The target was a helix-turn-helix protein from Selenomonadaceae, possibly a single domain of a larger protein. Its binding site lay mostly along helices in the N-terminal half, where hydrophobic patches sat among charged and polar side chains.

The target sequence was: MNDIRKYIDKKAKTDPEIYDRIVKESSNLDIAIALQNFRQSYGLSQREFANIVAKPQSTIARIENGNMSPSTKTLTEIASKFNKRVKFDFV

The starting design, a helical minibinder of 64 residues, was: SYYKRLGKRELSDEEIDDFAIRYLGYVRMYEKLYADTPEAEELREIIREMEEAFRKIMERRKSQ

Folding the sequences together gives this model.
């Protein structure tokens, strides 16, 4: 484990605000990763993907960059355009 | 690059915490994105730059 991981692991154990930030940012990143992998599995650009799902390209970019947390309704609408369903797990 | 320049600055404790949290995010993305994509390669380079910058930041703090 490298020095930066050791630093933040120790900090999270002693600072509840740091722990909460890590959890929240991890949740947004999990969504961002899932959406980016979904789009890339079809070989689509963000703009092409946005057109298909009828969302602004900027919205797709913000979700994929972890800067926005989409609603479950938004995720379900996106998935339905590709005849897919969204599955959630608690981890 | 940005993280290389950041490694040359003296950072506050809060700035170091923000840096480390962002690093965790980039590592998580890199671990879960499709390999051999431009996005994954860019993340790998960012991760390397952040690791080097962190080393410099922490060395500077030890010398104070």
């Amino acid at each position: 484990m490298n020095d930066i991981r050791k630093y933040i692991d120790k900090k999270a154990k002693t600072d509840p605000e740091i722990y909460d930030r890590i959890v929240k940012e991890s949740s947004n990143l999990d969504i961002a990763i899932a959406l980016q992998n979904f789009r890339q599995s079809y070989g689509l650009s963000q703009r092409e993907f946005a057109n298909i799902v009828a969302k602004p390209q900027s919205t797709i970019a913000r979700i994929e960059n972890g800067n926005m947390s989409p609603s479950t309704k938004t995720l379900t609408e996106i998935a339905s355009k590709f005849n897919k369903r969204v599955k959630f797990d608690f981890v | 690059s940005y993280y290389k320049r950041l490694g040359k600055r003296e950072l506050s404790d809060e700035e170091i915490d923000d840096f480390a949290i962002r690093y965790l995010g980039y590592v998580r993305m890199y671990e879960k994105l499709y390999a051999d994509t431009p996005e994954a390669e860019e993340l790998r380079e960012i991760i390397r730059e952040m690791e080097e910058a962190f080393r410099k930041i922490m060395e500077r703090r030890k010398s104070q």

The binder's second helix supplied most of the initial interface, running from the target's Ile4, Tyr7 and Ile8, past Ile18 and Ile22, to Leu29 and Ile33. Each trial mutated the best binder so far, called the parent sequence. All structures and binding outcomes here were computed, and none was measured.

The first trial changed aspartate 18 to alanine, methionine 29 to arginine, threonine 37 to asparagine and leucine 43 to alanine, and predicted affinity fell. In the binder's second helix, Ala18 could not keep the salt bridge to target Arg21, and Arg29 lost methionine's packing against target Leu29 and Ile33. Neither Asn37, in a loop, nor Ala43, in the third helix, held a lasting contact. A new salt bridge from binder Arg22 to target Glu25 apparently did not cover the losses.

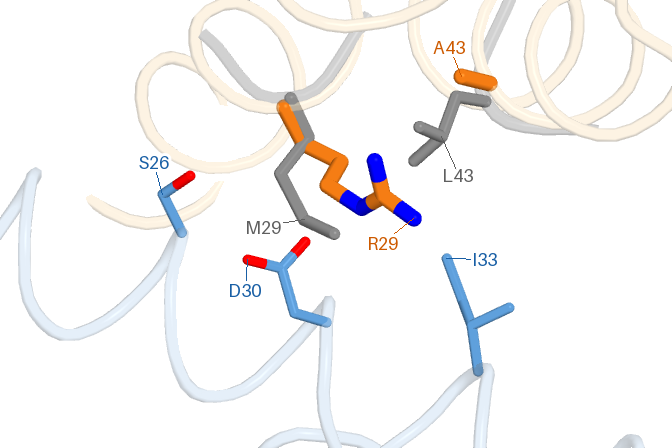
Methionine 29 to arginine and leucine 43 to alanine near target Ser26, Asp30 and Ile33, with old side chains overlaid in gray, new ones in orange and target residues in blue. Only one of the repeated predictions is pictured each time, with dashes for its possible hydrogen bonds; the discussion ignores those that don't recur across predictions.

Next came alanine 20 to phenylalanine with arginine 28 to glutamine, which worsened modelled binding. Phe20 added target Ile4 to the Tyr7 and Ile8 that alanine had touched. Gln28 exchanged a salt bridge with target Asp30 for hydrogen bonds to Asp30 and Ser26. Meanwhile, target Tyr7 lost its hydrogen bond with binder Asp17 and its packing with binder Phe54, so the new ring may have crowded its neighbours.

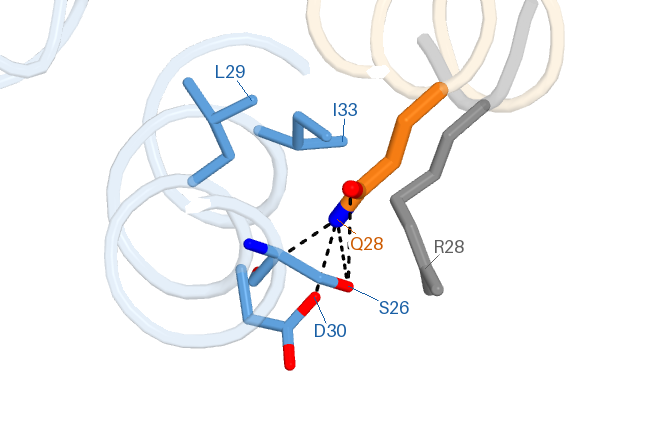
Arginine 28 to glutamine, beside target Ser26, Leu29, Asp30 and Ile33.

After mutation of tyrosine 23 to arginine, arginine 28 to isoleucine, glutamate 39 to tyrosine and phenylalanine 54 to tyrosine, the binder showed a large loss in predicted affinity. It could not be placed reliably, leaving its new contacts unknown. In the parent sequence, Tyr23 and the third helix's Phe54 had both covered target Ile4, while Arg28 had paired with target Asp30. Disturbing that aromatic cover was one plausible cause.

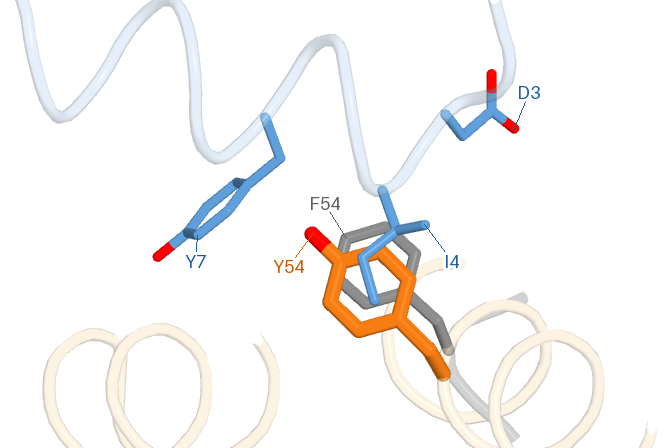
Phenylalanine 54 to tyrosine, overlaid on the earlier pose by target Asp3, Ile4 and Tyr7.

What valine 27 to aspartate did to computed binding was reduce it sharply. Val27 had only grazed target Arg5, and the variant had no dependable pose, so contacts did not explain the drop. Aspartate is a poor helix former and may have unsettled the binder's second helix.

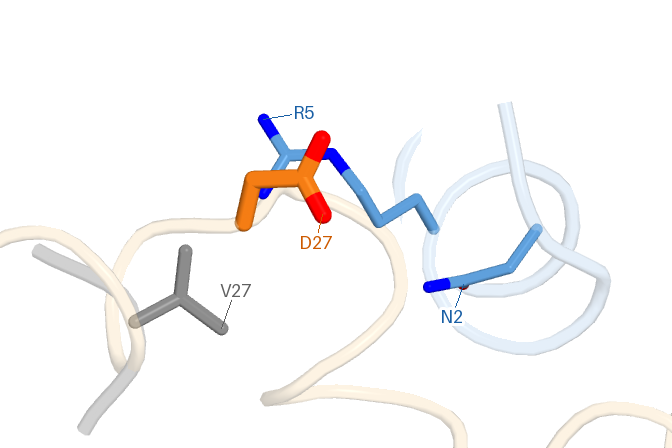
Valine 27 to aspartate, overlaid on the earlier pose by target Asn2 and Arg5.

Changing aspartate 17 to phenylalanine and phenylalanine 54 to asparagine rendered the binder far weaker in the prediction. Asp17 had made a hydrogen bond to target Tyr7 and a salt bridge to target Lys11, while Phe54 had rested against target Asp3, Ile4 and Tyr7. No trustworthy complex emerged, perhaps because a greasy ring had replaced a charged partner just as a small amide replaced a packing ring.

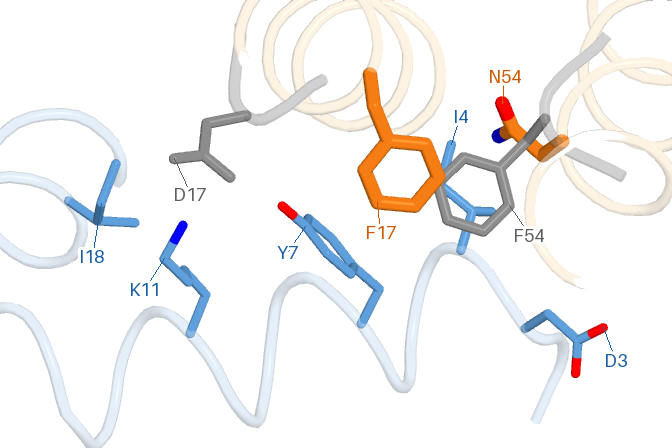
Aspartate 17 to phenylalanine and phenylalanine 54 to asparagine, overlaid by target Asp3, Ile4, Tyr7, Lys11 and Ile18.

When the binder underwent mutation of lysine 32 to histidine, threonine 37 to tyrosine, glutamate 39 to serine and glutamate 51 to lysine, its complex was expected to form about as readily as before. His32 still lay against target Ile33, though lysine's backbone hydrogen bond to target Asn37 was gone. Tyr37 and Ser39 made no persistent contacts. Lys51 lost glutamate's hydrogen bond to target Asn2, against which binder Tyr23 now packed. These peripheral bonds seemed dispensable, and the parent sequence was retained.

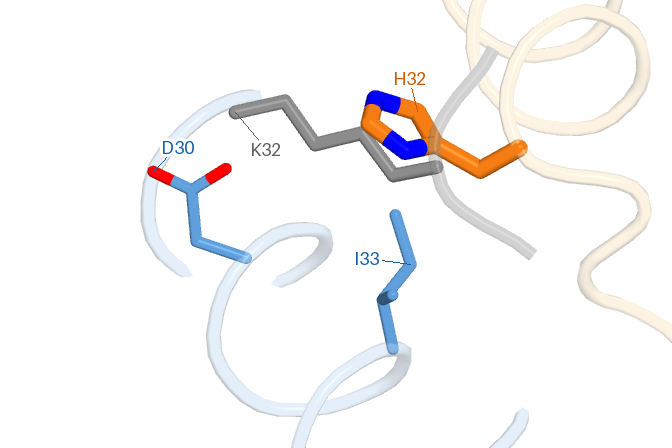
Lysine 32 to histidine, beside target Asp30 and Ile33.

It was through tyrosine 23 to isoleucine, glycine 25 to isoleucine, arginine 28 to tyrosine and glutamate 39 to asparagine that the binder was next modified, and its predicted affinity fell steeply. Ile23 kept target Ile4 but lost the hydrogen bond to Asn2, and Tyr28 kept none of arginine's contacts. In a shifted pose, Ile25 pressed against target Ile22, Glu25, Ser26 and Leu29, and Asn39 bonded to target Gln36. The added bulk at position 25 may have displaced the helix, although this trial could not single it out.

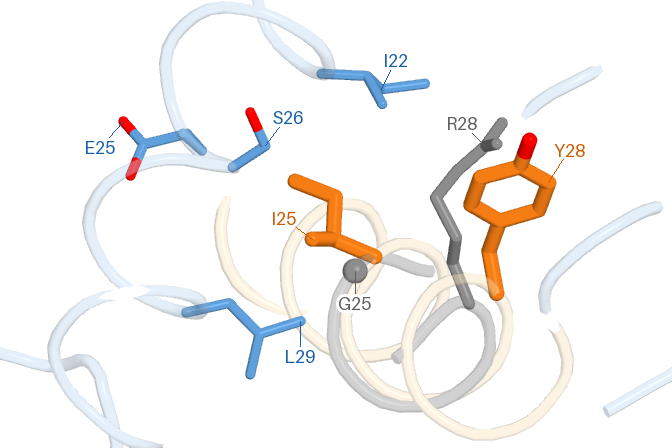
Glycine 25 to isoleucine and arginine 28 to tyrosine, with the old binder overlaid, near target Ile22, Glu25, Ser26 and Leu29.

Then came isoleucine 21 to leucine, which worsened predicted binding. At the centre of the interface, Ile21 had reached target Ile8, Ile18, Arg21, Ile22 and Glu25. Leucine let go of Ile8 and Glu25. Since the two side chains are equal in size and differ in where they branch, this patch appeared to be sensitive to shape.

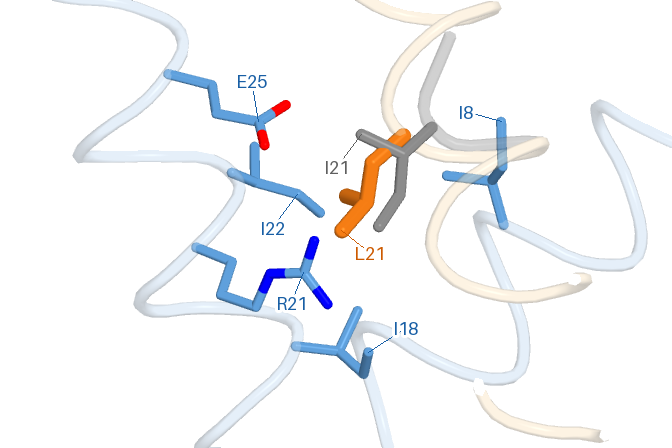
Isoleucine 21 to leucine, among target Ile8, Ile18, Arg21, Ile22 and Glu25.

After aspartate 17 to leucine, the binder showed a large loss in computed affinity. Its position on the target became uncertain. Leucine might have preserved packing against target Ile18, but it could neither accept a hydrogen bond from target Tyr7 nor pair with target Lys11. This single mutation suggested that the carboxylate was an anchor.

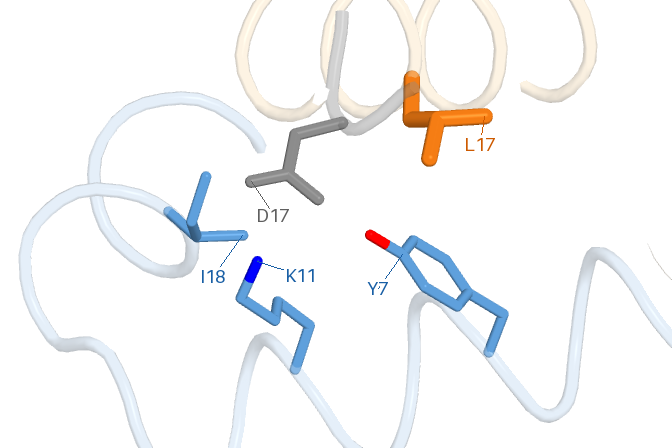
Aspartate 17 to leucine, overlaid on the earlier pose by target Tyr7, Lys11 and Ile18.

What isoleucine 16 to valine, aspartate 17 to leucine, tyrosine 23 to histidine and glycine 25 to tyrosine together did to predicted binding was reduce it greatly. No reliable arrangement was found. The mutations altered the partners of target Tyr7, Lys11, Asn2 and Ile4 and introduced a ring where glycine had skimmed target Leu29. Leu17 alone had already been very damaging, so little could be inferred about the others.

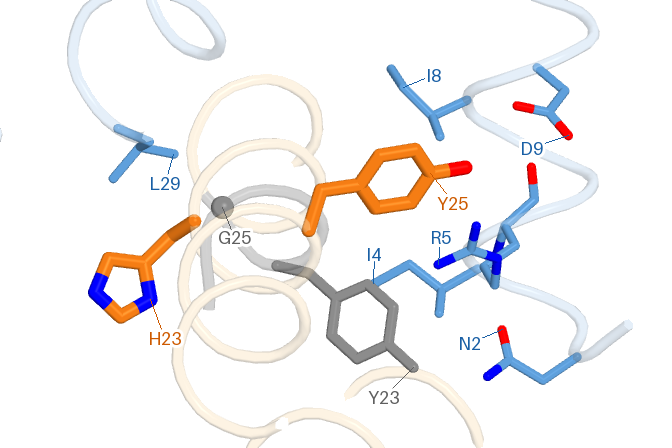
Tyrosine 23 to histidine and glycine 25 to tyrosine, overlaid by target Asn2, Ile4, Arg5, Ile8 and Leu29.

Valine 27 to glutamate left the binder about as potent as the parent sequence in the model. Glu27 turned a glancing contact with target Arg5 into a salt bridge, and binder Tyr23 gained packing against target Asn2. Glutamate's longer reach and greater ease in helices might explain why it was tolerated where aspartate was not. The new charge pair brought no clear benefit, however, and the mutation was not kept.

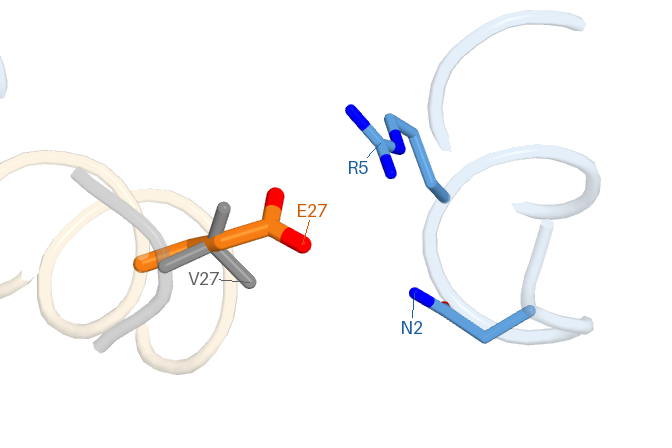
Valine 27 to glutamate, beside target Asn2 and Arg5.

When the binder took isoleucine 16 to tryptophan and leucine 24 to methionine, its complex was predicted to form less readily. Despite its size, Trp16 only brushed target Tyr7, against which isoleucine had packed. Met24 held target Ile8 but lost Ile22, and binder Ile21 slipped off target Ile18. The hydrophobic fit seemed to have loosened.

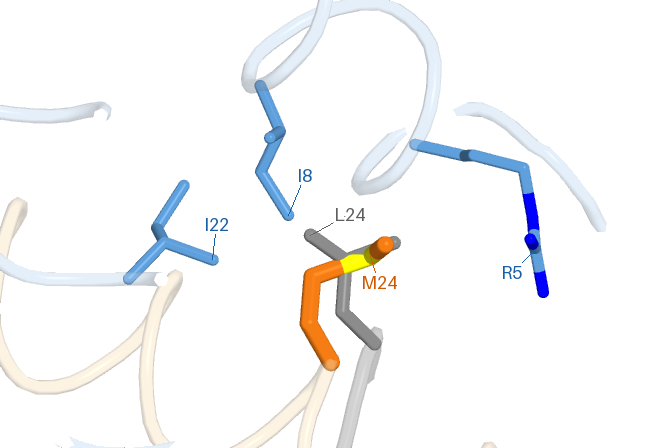
Leucine 24 to methionine, beside target Arg5, Ile8 and Ile22.

The binder was then modified through isoleucine 21 to leucine and tyrosine 23 to valine, and its modelled affinity dropped sharply. No convincing pose remained. Because Leu21 alone had cost less, Val23 probably added to the damage. Valine lacks the hydroxyl and broad ring with which tyrosine could bond to target Asn2 and cover target Ile4.

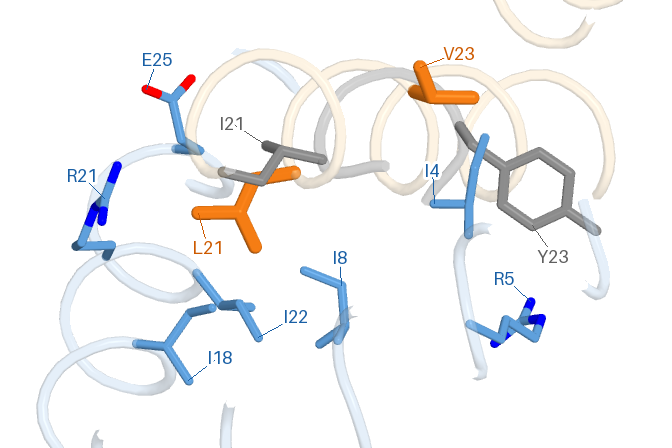
Isoleucine 21 to leucine and tyrosine 23 to valine, overlaid by target Ile4, Ile8, Ile18, Arg21 and Ile22.

Next came valine 27 to glutamine with arginine 28 to leucine, which improved predicted binding. Gln27 made no lasting contact. Leu28 gave up arginine's hold on target Leu29, Asp30 and Ile33 and settled against target Val23 and Ser26 as the pose shifted. Binder Arg22 gained a salt bridge to target Glu25, and binder Asp17 packed against target Tyr7, although some packing on target Ile8, Ile18 and Ile33 was lost. Leucine may have suited this new seating, but neither mutation was tested alone. Both entered the parent sequence.

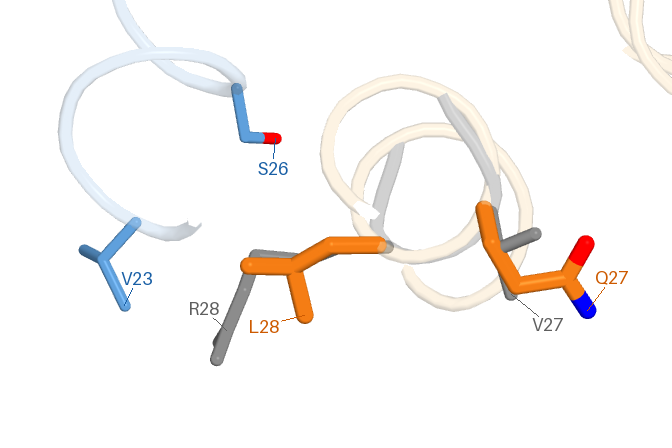
Arginine 28 to leucine and valine 27 to glutamine, with the old binder overlaid, near target Val23 and Ser26.

After methionine 29 to serine, the binder showed a gain in predicted affinity over that new parent sequence. Methionine had spread across target Ser26, Leu29, Asp30 and Ile33. Serine stayed against Leu29 and formed hydrogen bonds to target Asp30 and to both the side chain and backbone of target Ser26. Binder Leu43 also reached target Leu29, while binder Ile21 and Arg22 shed some contacts. A small hydroxyl seemed to suit this polar spot better than a long side chain, and Ser29 was carried forward.

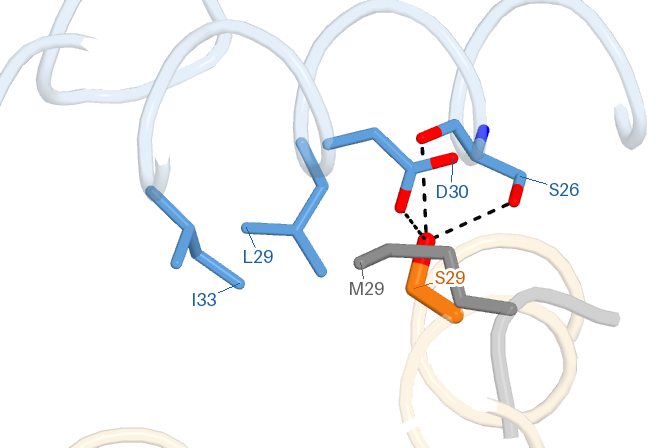
Methionine 29 to serine, beside target Ser26, Leu29, Asp30 and Ile33.

What tyrosine 2 to proline and glutamate 42 to arginine did to computed binding was essentially nothing. Position 2, in the first helix, had no regular contact either way, and Arg42, in the third, only skimmed target Gln36 and Asn37. Binder Arg22 gained a bond to the backbone of target Asn65 and binder Leu43 met target Ile33, but binder Met58 left target Tyr7. The parent sequence stayed unchanged.

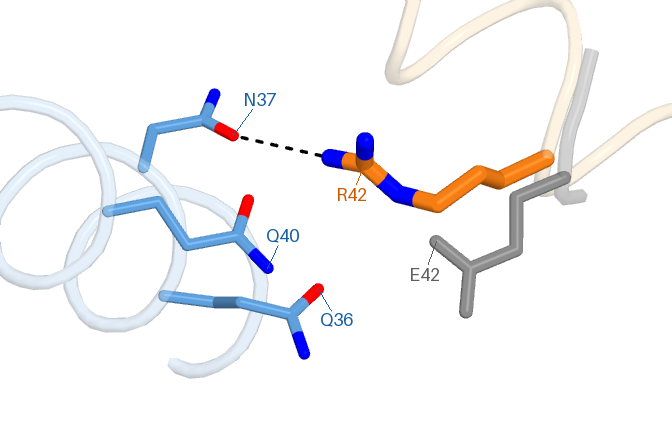
Glutamate 42 to arginine, beside target Gln36, Asn37 and Gln40.

Together, glutamate 10 to asparagine, leucine 24 to glutamate, glycine 25 to alanine and glutamate 42 to arginine rendered the binder more potent in the prediction. Asn10, in a loop, did not engage the target. Glu24 lost leucine's contact with target Ile8 but still lay against target Arg5 and Ile22, adding a salt bridge to Arg5. Ala25 packed against target Glu25 and Ser26, and its methyl group may also have steadied the helix. Arg42 now formed hydrogen bonds to target Gln36, Asn37 and Gln40. That same arginine had brought no gain in the previous trial, so any benefit from it probably depended on its companions. All four mutations were kept.

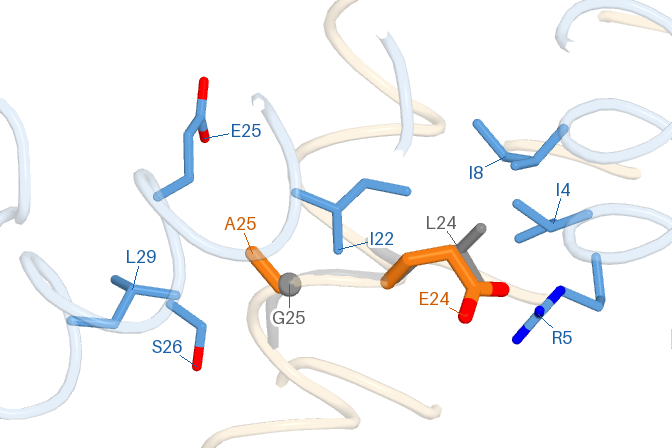
Leucine 24 to glutamate and glycine 25 to alanine, near target Arg5, Ile8, Ile22, Glu25 and Ser26.

When this parent sequence underwent isoleucine 16 to valine and tyrosine 30 to leucine, its complex was expected to form about as readily. Val16 preserved the packing against target Tyr7, plausibly because it branches as isoleucine does, and position 30 stayed out of the interface. Binder Lys32 gained contacts with target Ser26 and Asp30 without evident benefit. Neither mutation was adopted.

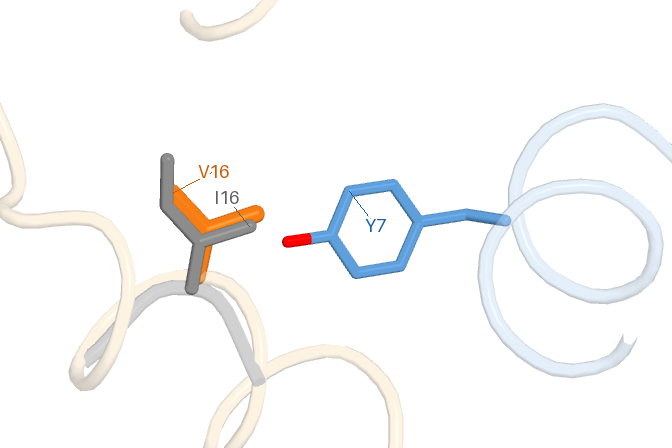
Isoleucine 16 to valine, beside target Tyr7.

The best design overall came from the seventeenth trial and was predicted to bind far better than the start, with a confidently modelled interface. It carried Asn10, Glu24, Ala25, Gln27, Leu28, Ser29 and Arg42.

Its sequence was: SYYKRLGKRNLSDEEIDDFAIRYEAYQLSYEKLYADTPEAERLREIIREMEEAFRKIMERRKSQ

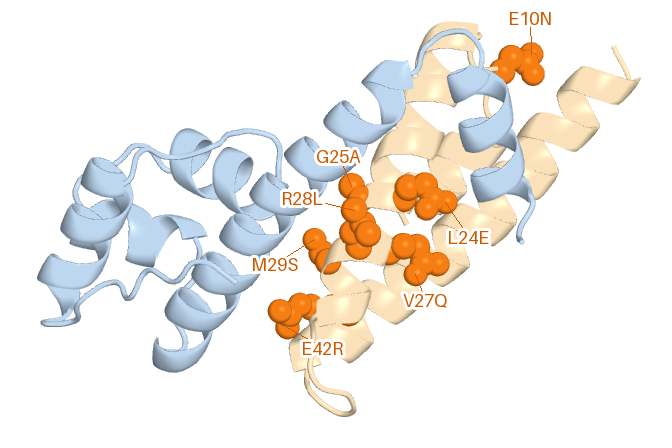
The whole final complex, with the target in pale blue, the binder in pale orange and side chains that differ from the start as orange spheres.

What the predictions favored was a second helix that matched the target's alternating greasy and polar patches. Single mutations gave the firmest evidence: aspartate at binder position 17 for target Tyr7 and Lys11, isoleucine at 21 for the patch around target Ile18 and Ile22, and serine at 29 for target Ser26 and Asp30. Combined mutations suggested keeping aromatic rings at 23 and 54 over target Ile4, a compact branched side chain at 16, and small residues at 20 and 25. The best design also set leucine at 28 against target Val23, paired binder Asp18, Arg22 and Glu24 with target Arg21, Glu25 and Arg5 respectively, and used its third helix to meet target Ile33 and the amides beyond it.

The predictions disfavored a hydrophobic residue at binder position 17, leucine at 21 and aspartate at 27. Less certainly, they argued against bulky side chains at 16, 20 and 25 and against replacing Tyr23 or Phe54. An added contact did not by itself ensure better predicted binding, and every gain came with Asp17, Ile21 and those two aromatic residues still in place.